Side-chain swaps in a minibinder against an anti-sigma factor antagonist

The target is an anti-sigma factor antagonist from unclassified Acidobacteriota.

Target sequence: MVCNETRSGGPMSLAITSRIVSGVVIVDVSGKLRFLEFGLPDQINELLEEGHRDFVLNLANVTYVDSFGLGQLITIWTSIRNKGGQLILLRPTDHLQKLFHITKLDSVFNTAGEEVQAVRSARKNLTVSAQTT

Starting minibinder: SEAEVARIFATLDRLLEREDASFEEVMRFLAEQRRKLQRLAAEGGELAARAYEFFRGLYEFVRRRYEESA

The predicted pose of the binder on its target:
């Protein structure tokens, strides 16, 4: 059980939890993706080593992303893709979408506004081996 | 040094926060600073090496988009 109600005022920690829905790993992230925060790429790499391939990264509670954090997202995308997996970004904030626009990354990341849609999009890769319609 | 790494990212952050920043300005900054950060990573230090990994990833994606739009 994880009780995670983060307060402003001290060092902001990044909170990362994961759960599995229909074979897709949902990674719930809360806080800031900023300089010297390495937790997210490390957690993703651990999940990849466990054999997971299809991910939804829930960014609804990510309140700030700096350029270092943007690079982390790119690295995560690349790591997942290199292993044949999929990454869907769920509910990126307006701040993050602004960063995507100025760097022209908004056409690189697949995004979704609702979890069900995100899971469905991620699962398309899971069905490629048996059927394609 | 770690201070140099921090300055590169802080400057990029300020650039990305400007309302008048252009894609070309971002691309030019990334290209110039990638070489500097690569050198810092080659000189050693875990921060510089990990920071370069993230920076290079961002640079490569922006560069490819720039070339596709040219």
């Amino acid at each position: 059980m994880v009780c995670n109600e983060t307060r402003s005022g001290g060092p902001m920690s990044l909170a990362i939890t994961s759960r599995i829905v229909s074979g897709v790993v949902i990674v719930d992230v809360s806080g800031k993706l900023r300089f010297l925060e390495f937790g997210l790429p490390d957690q993703i790499n651990e999940l990849l080593e466990e054999g997971h391939r299809d991910f939804v990264l829930n960014l609804a509670n990510v309140t700030y992303v700096d350029s270092f954090g943007l690079g982390q997202l790119i690295t995560i995308w690349t790591s997942i893709r290199n292993k044949g997996g999929q990454l869907i970004l769920l509910r990126p904030t307006d701040h993050l979408q602004k960063l995507f626009h100025i760097t022209k990354l908004d056409s690189v990341f697949n995004t979704a506004g609702e979890e069900v849609q995100a899971v469905r999009s991620a699962r398309k890769n899971l069905t490629v081996s048996a059927q394609t319609t | 040094s770690e201070a140099e790494v921090a300055r590169i990212f802080a400057t990029l952050d300020r650039l990305l926060e400007r309302e008048d920043a252009s894609f070309e300005e971002v691309m030019r900054f990334l290209a110039e600073q990638r070489r500097k950060l690569q050198r810092l990573a080659a000189e050693g230090g875990e921060l510089a090496a990990r920071a370069y990994e993230f920076f290079r990833g961002l640079y490569e994606f922006v560069r490819r988009r720039y070339e596709e739009s040219a």

All structures and binding effects described here are computed predictions, not measurements.

Trial 1 makes the swaps F9I, F23W and L58D in the starting minibinder, the initial parent sequence, and the modelled interaction gets much weaker. Originally, binder F9 rests on target F35, S67 and F68, binder F23 on target T103 and K104, and binder L58 on target L70. The variant cannot be placed reliably. A charge facing that target leucine is plausibly costly, but any of the swaps could be responsible.

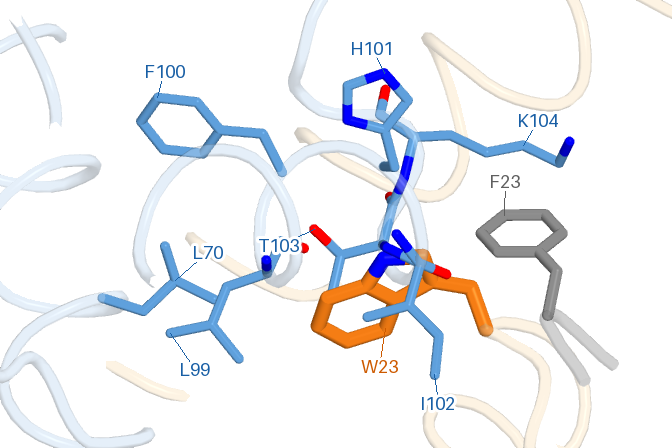
F23W overlaid on the parent's pose near target T103 and K104, with the old side chain gray, the new one orange and target residues blue. In every panel, a dashed line is a polar contact in that particular model; the discussion ignores those that don't recur across predictions.

Trial 2 combines V5W, R18Y and F23N, giving what is expected to be a far weaker binder. In the parent sequence, V5 touches target F35, while loop residue R18 has no steady partner. No dependable binding position emerges, so the effects of enlarging position 5 and removing the ring at 23 remain unresolved.

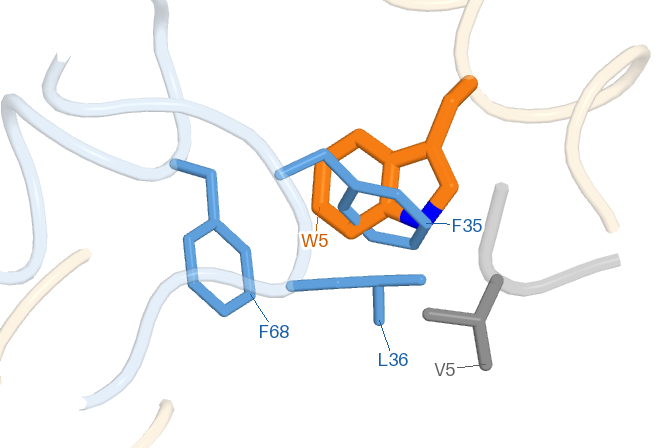
V5W overlaid on the parent's pose beside target F35, L36 and F68.

In trial 3, R50E alone makes the modelled interaction weaker. Both side chains, on binder helix 3, lie against target F38, but only arginine forms a salt bridge with target D42. Losing that charge pair is the likely cost.

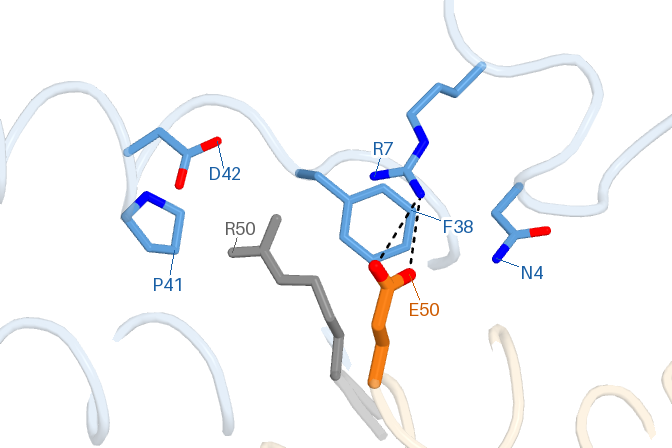
R50E with target F38, P41 and D42.

Trial 4 brings F9D, D13E and R50M, and the modelled interaction weakens sharply. Binder position 9 trades its aromatic contacts for a place beside the similarly charged target D66. Binder D13 hydrogen-bonds to target S67, whereas E13 only grazes target Y64, and binder M50 lacks the salt bridge. New contacts elsewhere, such as binder A51 with target F68, evidently fail to compensate.

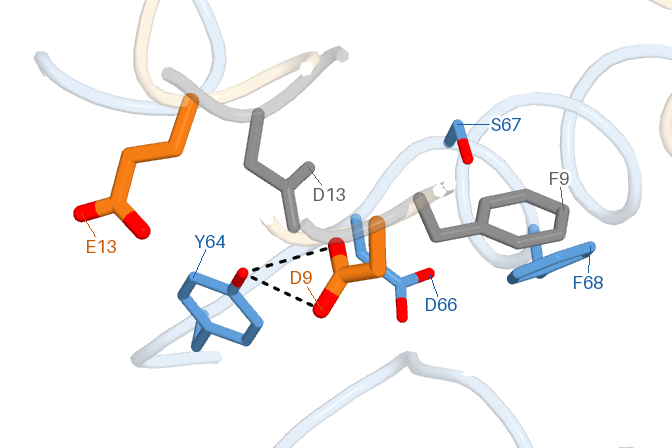
F9D and D13E near target Y64, D66, S67 and F68, with the old binder overlaid on the new pose.

With F9M, L16I and F23Y, the trial 5 design is expected to be a much weaker binder. The parent's L16, on helix 1, sits against target L99. Although these swaps look chemically mild, the resulting complex is too uncertain to show which matters.

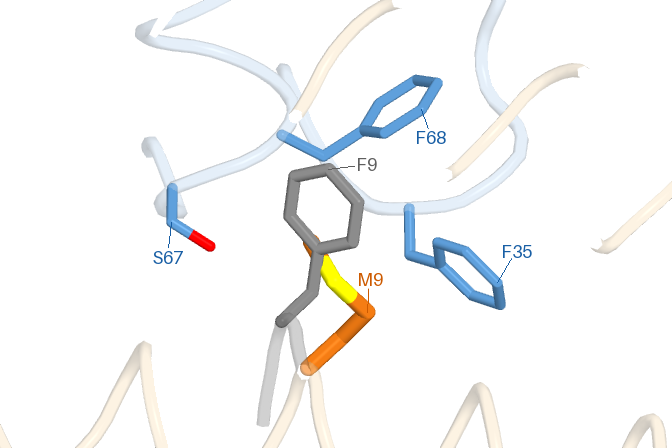
F9M beside target F35, S67 and F68.

Trial 6 tests V62L, and the modelled interaction gets far weaker. Binder V62 just brushes target T103. Leucine reaches target L105, but binder F9, F54 and L58 lose their packing against target S67, G71 and L70, respectively. The added bulk may shift the binder out of its fit.

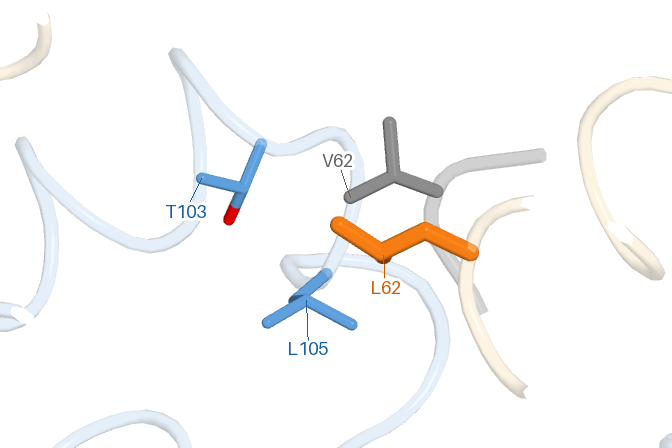
V62L with target T103 and L105.

Trial 7, L58S, also leaves the modelled interaction much weaker. Leucine on helix 3 meets target L70, while the serine variant has no trustworthy placement. This single swap suggests that a small polar group cannot replace the hydrophobic contact.

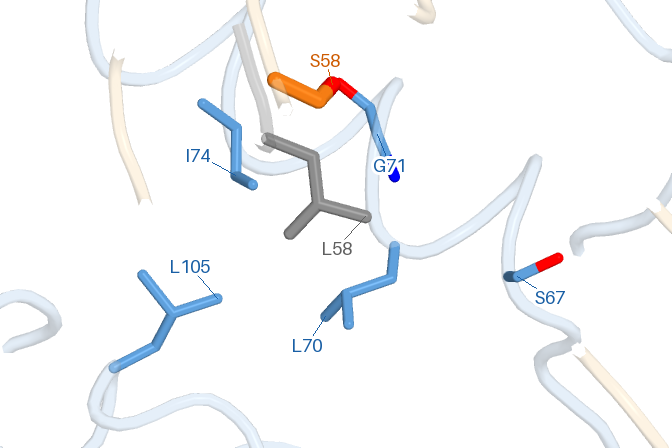
L58S near target L70, G71 and I74.

In trial 8, V5T leaves the modelled interaction essentially unchanged. Threonine resembles valine in shape and still touches target F35, which probably explains the tolerance. The starting design remains the parent sequence.

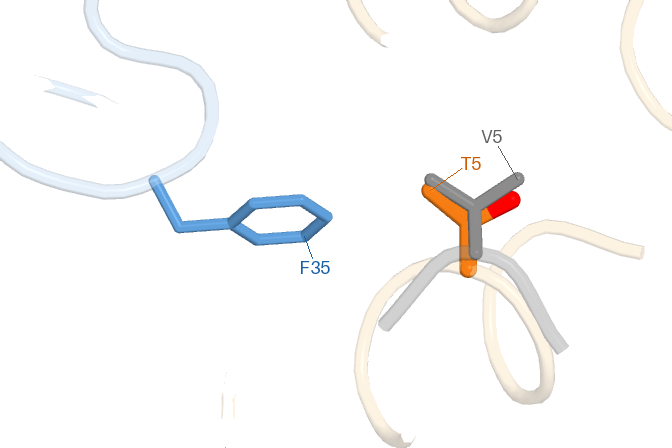
V5T beside target F35.

Trial 9 joins F23D, R50L and R65Y, and the result is expected to be a far weaker binder. The parent's R65 leans on target K104 and hydrogen-bonds to target S107. Removing both arginines and a ring could undermine several contacts, but the variant's position is too uncertain to tell.

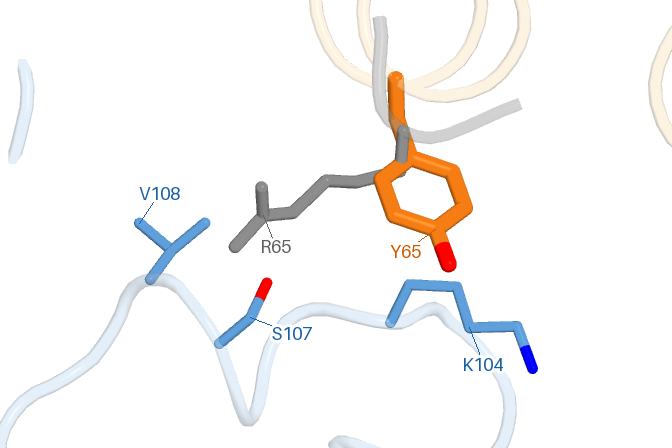
R65Y with target K104, S107 and V108.

Trial 10 makes L47E, and the modelled interaction gets stronger. Leucine, on binder helix 3, touches target F35, L36 and F38, while glutamate keeps only F38. These contacts do not explain the gain. L47E is carried forward into the parent sequence.

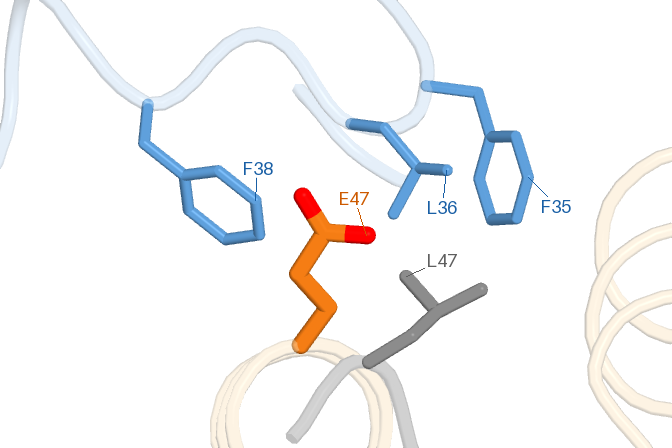
L47E near target F35, L36 and F38.

Trial 11 applies L58F to this new parent, and the modelled interaction becomes much weaker. The ring keeps target L70 and adds target I74 and T103. More contact need not mean a better fit, and the larger side chain may be awkward to accommodate in this sequence.

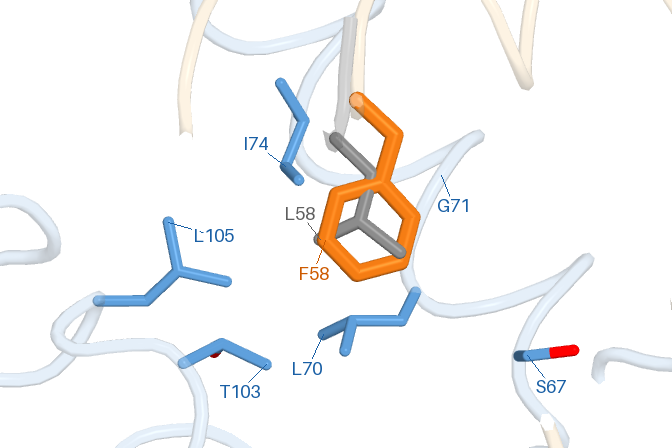
L58F among target L70, I74 and T103.

The R65N variant of trial 12 is expected to be a weaker binder. Asparagine retains a hydrogen bond to the backbone of target K104, but loses the packing on that residue and the hydrogen bond to target S107. Arginine's length probably lets it engage both.

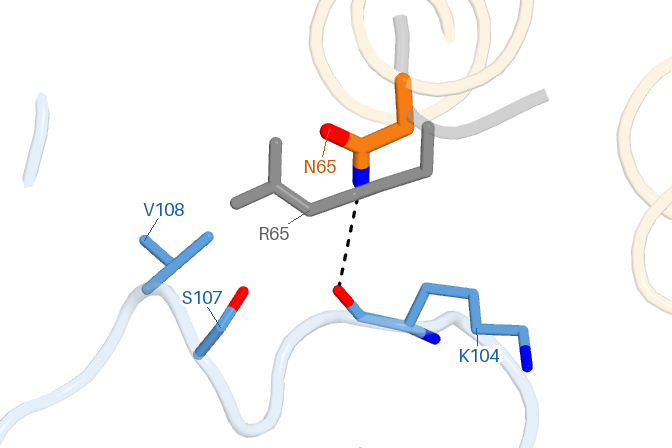
R65N beside target K104, S107 and V108.

Trial 13 introduces F9V, E47W and V62F, and the modelled interaction gets far weaker. The ring facing target F35 and F68 is gone, and no reliable complex is predicted. Crowding at binder position 62 would agree with trial 6, though it is not isolated here.

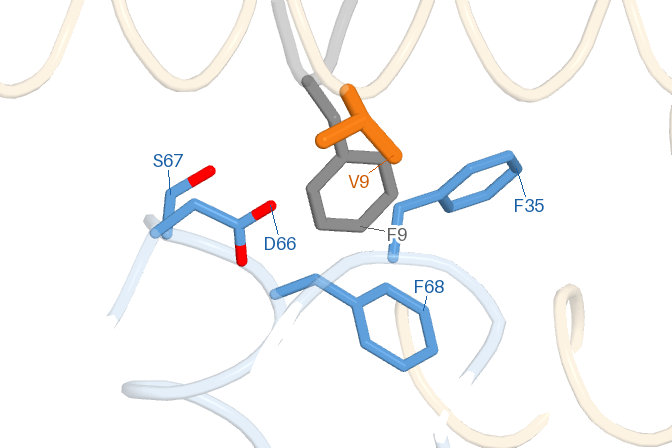
F9V near target F35, S67 and F68.

In trial 14, E47R, L58F and F61L together weaken the modelled interaction. Binder R47 adds target L36, binder F58 again reaches target I74 and T103, and binder L61 preserves the contacts with target I74, W77, L105 and V108. The loss is smaller than with L58F alone, perhaps because a smaller neighbor makes room, although E47R could also contribute.

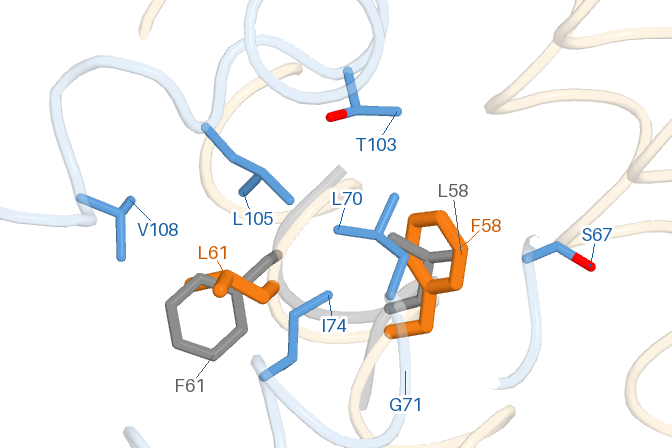
F61L and L58F with target L70, I74, T103, L105 and V108.

Trial 15 combines E2I, A6R and L58F, and the modelled interaction stays about level. Binder position 2, previously without a steady contact, now meets target L36, as does binder E47. Binder R6 stays on target F35, and binder F58 touches target L70, G71, I74 and T103. The helix 1 swaps seem jointly to offset L58F, but the parent sequence is retained.

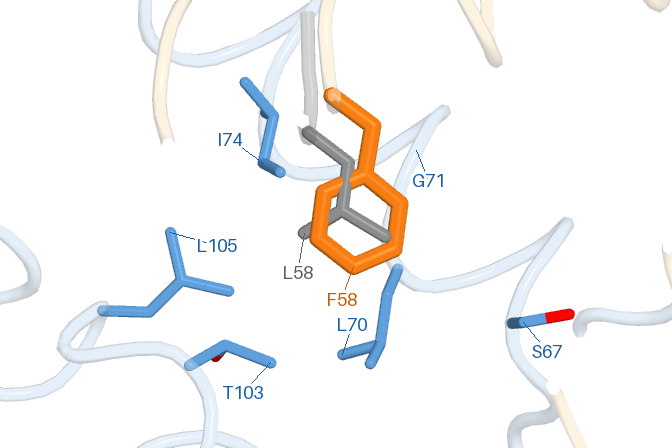
L58F beside target L70, G71, I74 and T103.

With A6W, F9V and F54L, trial 16 is expected to yield a much weaker binder. The parent's F54 lies across target F38, P41, F68, G71, Q72 and T75. Losing the rings at binder positions 9 and 54 may hollow out the interface, though no credible placement is available to check this.

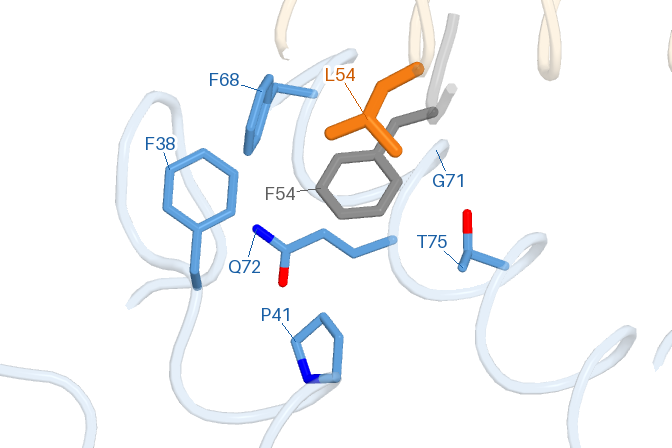
F54L among target F38, P41, F68, G71, Q72 and T75.

Trial 17 makes A6R, F54Y and G57D, and the modelled interaction gets stronger. Binder R6 keeps target F35, and binder Y54 keeps the old ring's partners except target P41. Where binder G57 only skims target I74, D57 hydrogen-bonds to target T75, and binder E2 also picks up target L36. The new hydrogen bond is a plausible contributor, but no variant isolates it. All three swaps enter the parent sequence.

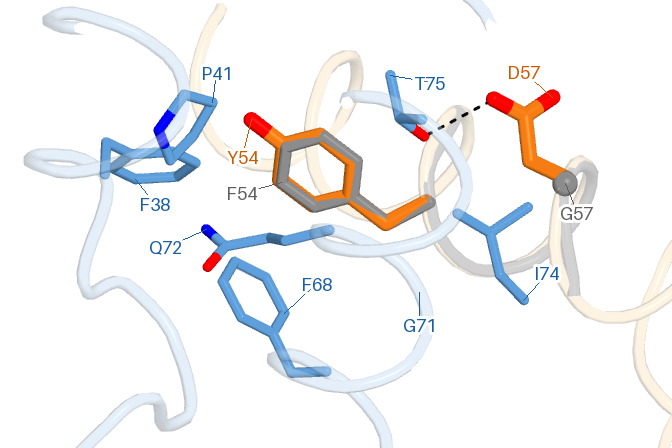
F54Y and G57D with target F38, F68, I74 and T75.

In trial 18, F9Y makes no appreciable difference to the modelled interaction. Tyrosine preserves the packing on target F35, S67 and F68 and the backbone hydrogen bond to S67, suggesting that either ring serves. The parent sequence keeps F9.

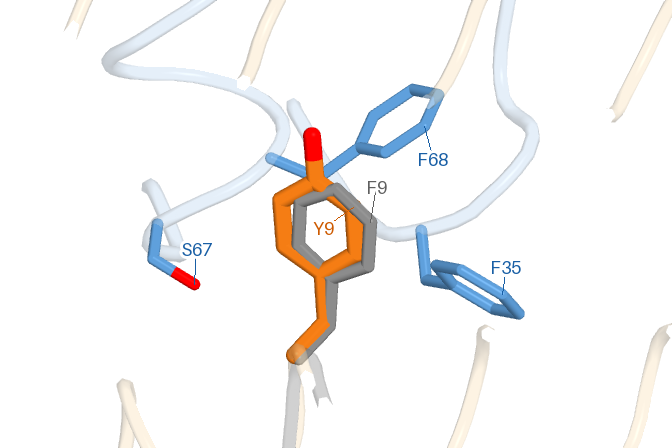
F9Y beside target F35, S67 and F68.

The best design overall comes from trial 17 and carries A6R, L47E, F54Y and G57D. It is expected to be a much stronger binder than the starting design.

Final sequence: SEAEVRRIFATLDRLLEREDASFEEVMRFLAEQRRKLQRLAAEGGEEAARAYEYFRDLYEFVRRRYEESA

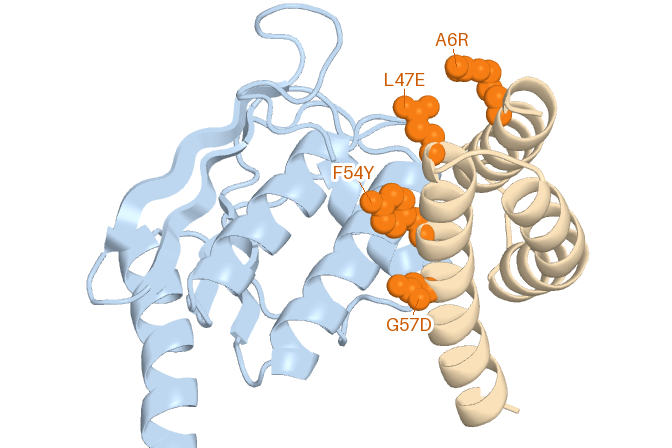
The final complex, with the target pale blue, the binder pale orange and the side chains changed from the start as orange spheres.

The predictions favor a binder that covers this target's hydrophobic surface with closely fitted side chains. On the binder, that means phenylalanine or tyrosine at 9 against target F35 and F68, an aromatic ring at 54 against target F38 and F68, and leucine at 58 against target L70. Binder L16, F23 and F61 extend the packing, though none is tested alone.

Around this core, the predictions favor binder arginines at 50, pairing with target D42, and at 65, reaching target K104 and S107. Glutamate is preferred to leucine at binder position 47, for unclear reasons. Binder D13 and D57 supply hydrogen bonds to target S67 and T75, with their separate value untested. The binder changes to avoid are charge reversal at 50, shortening at 65, extra bulk at 62, and either a small polar residue or an uncompensated phenylalanine at 58. Every combination that removes the ring at 9 or replaces F23 is also predicted to bind much more weakly.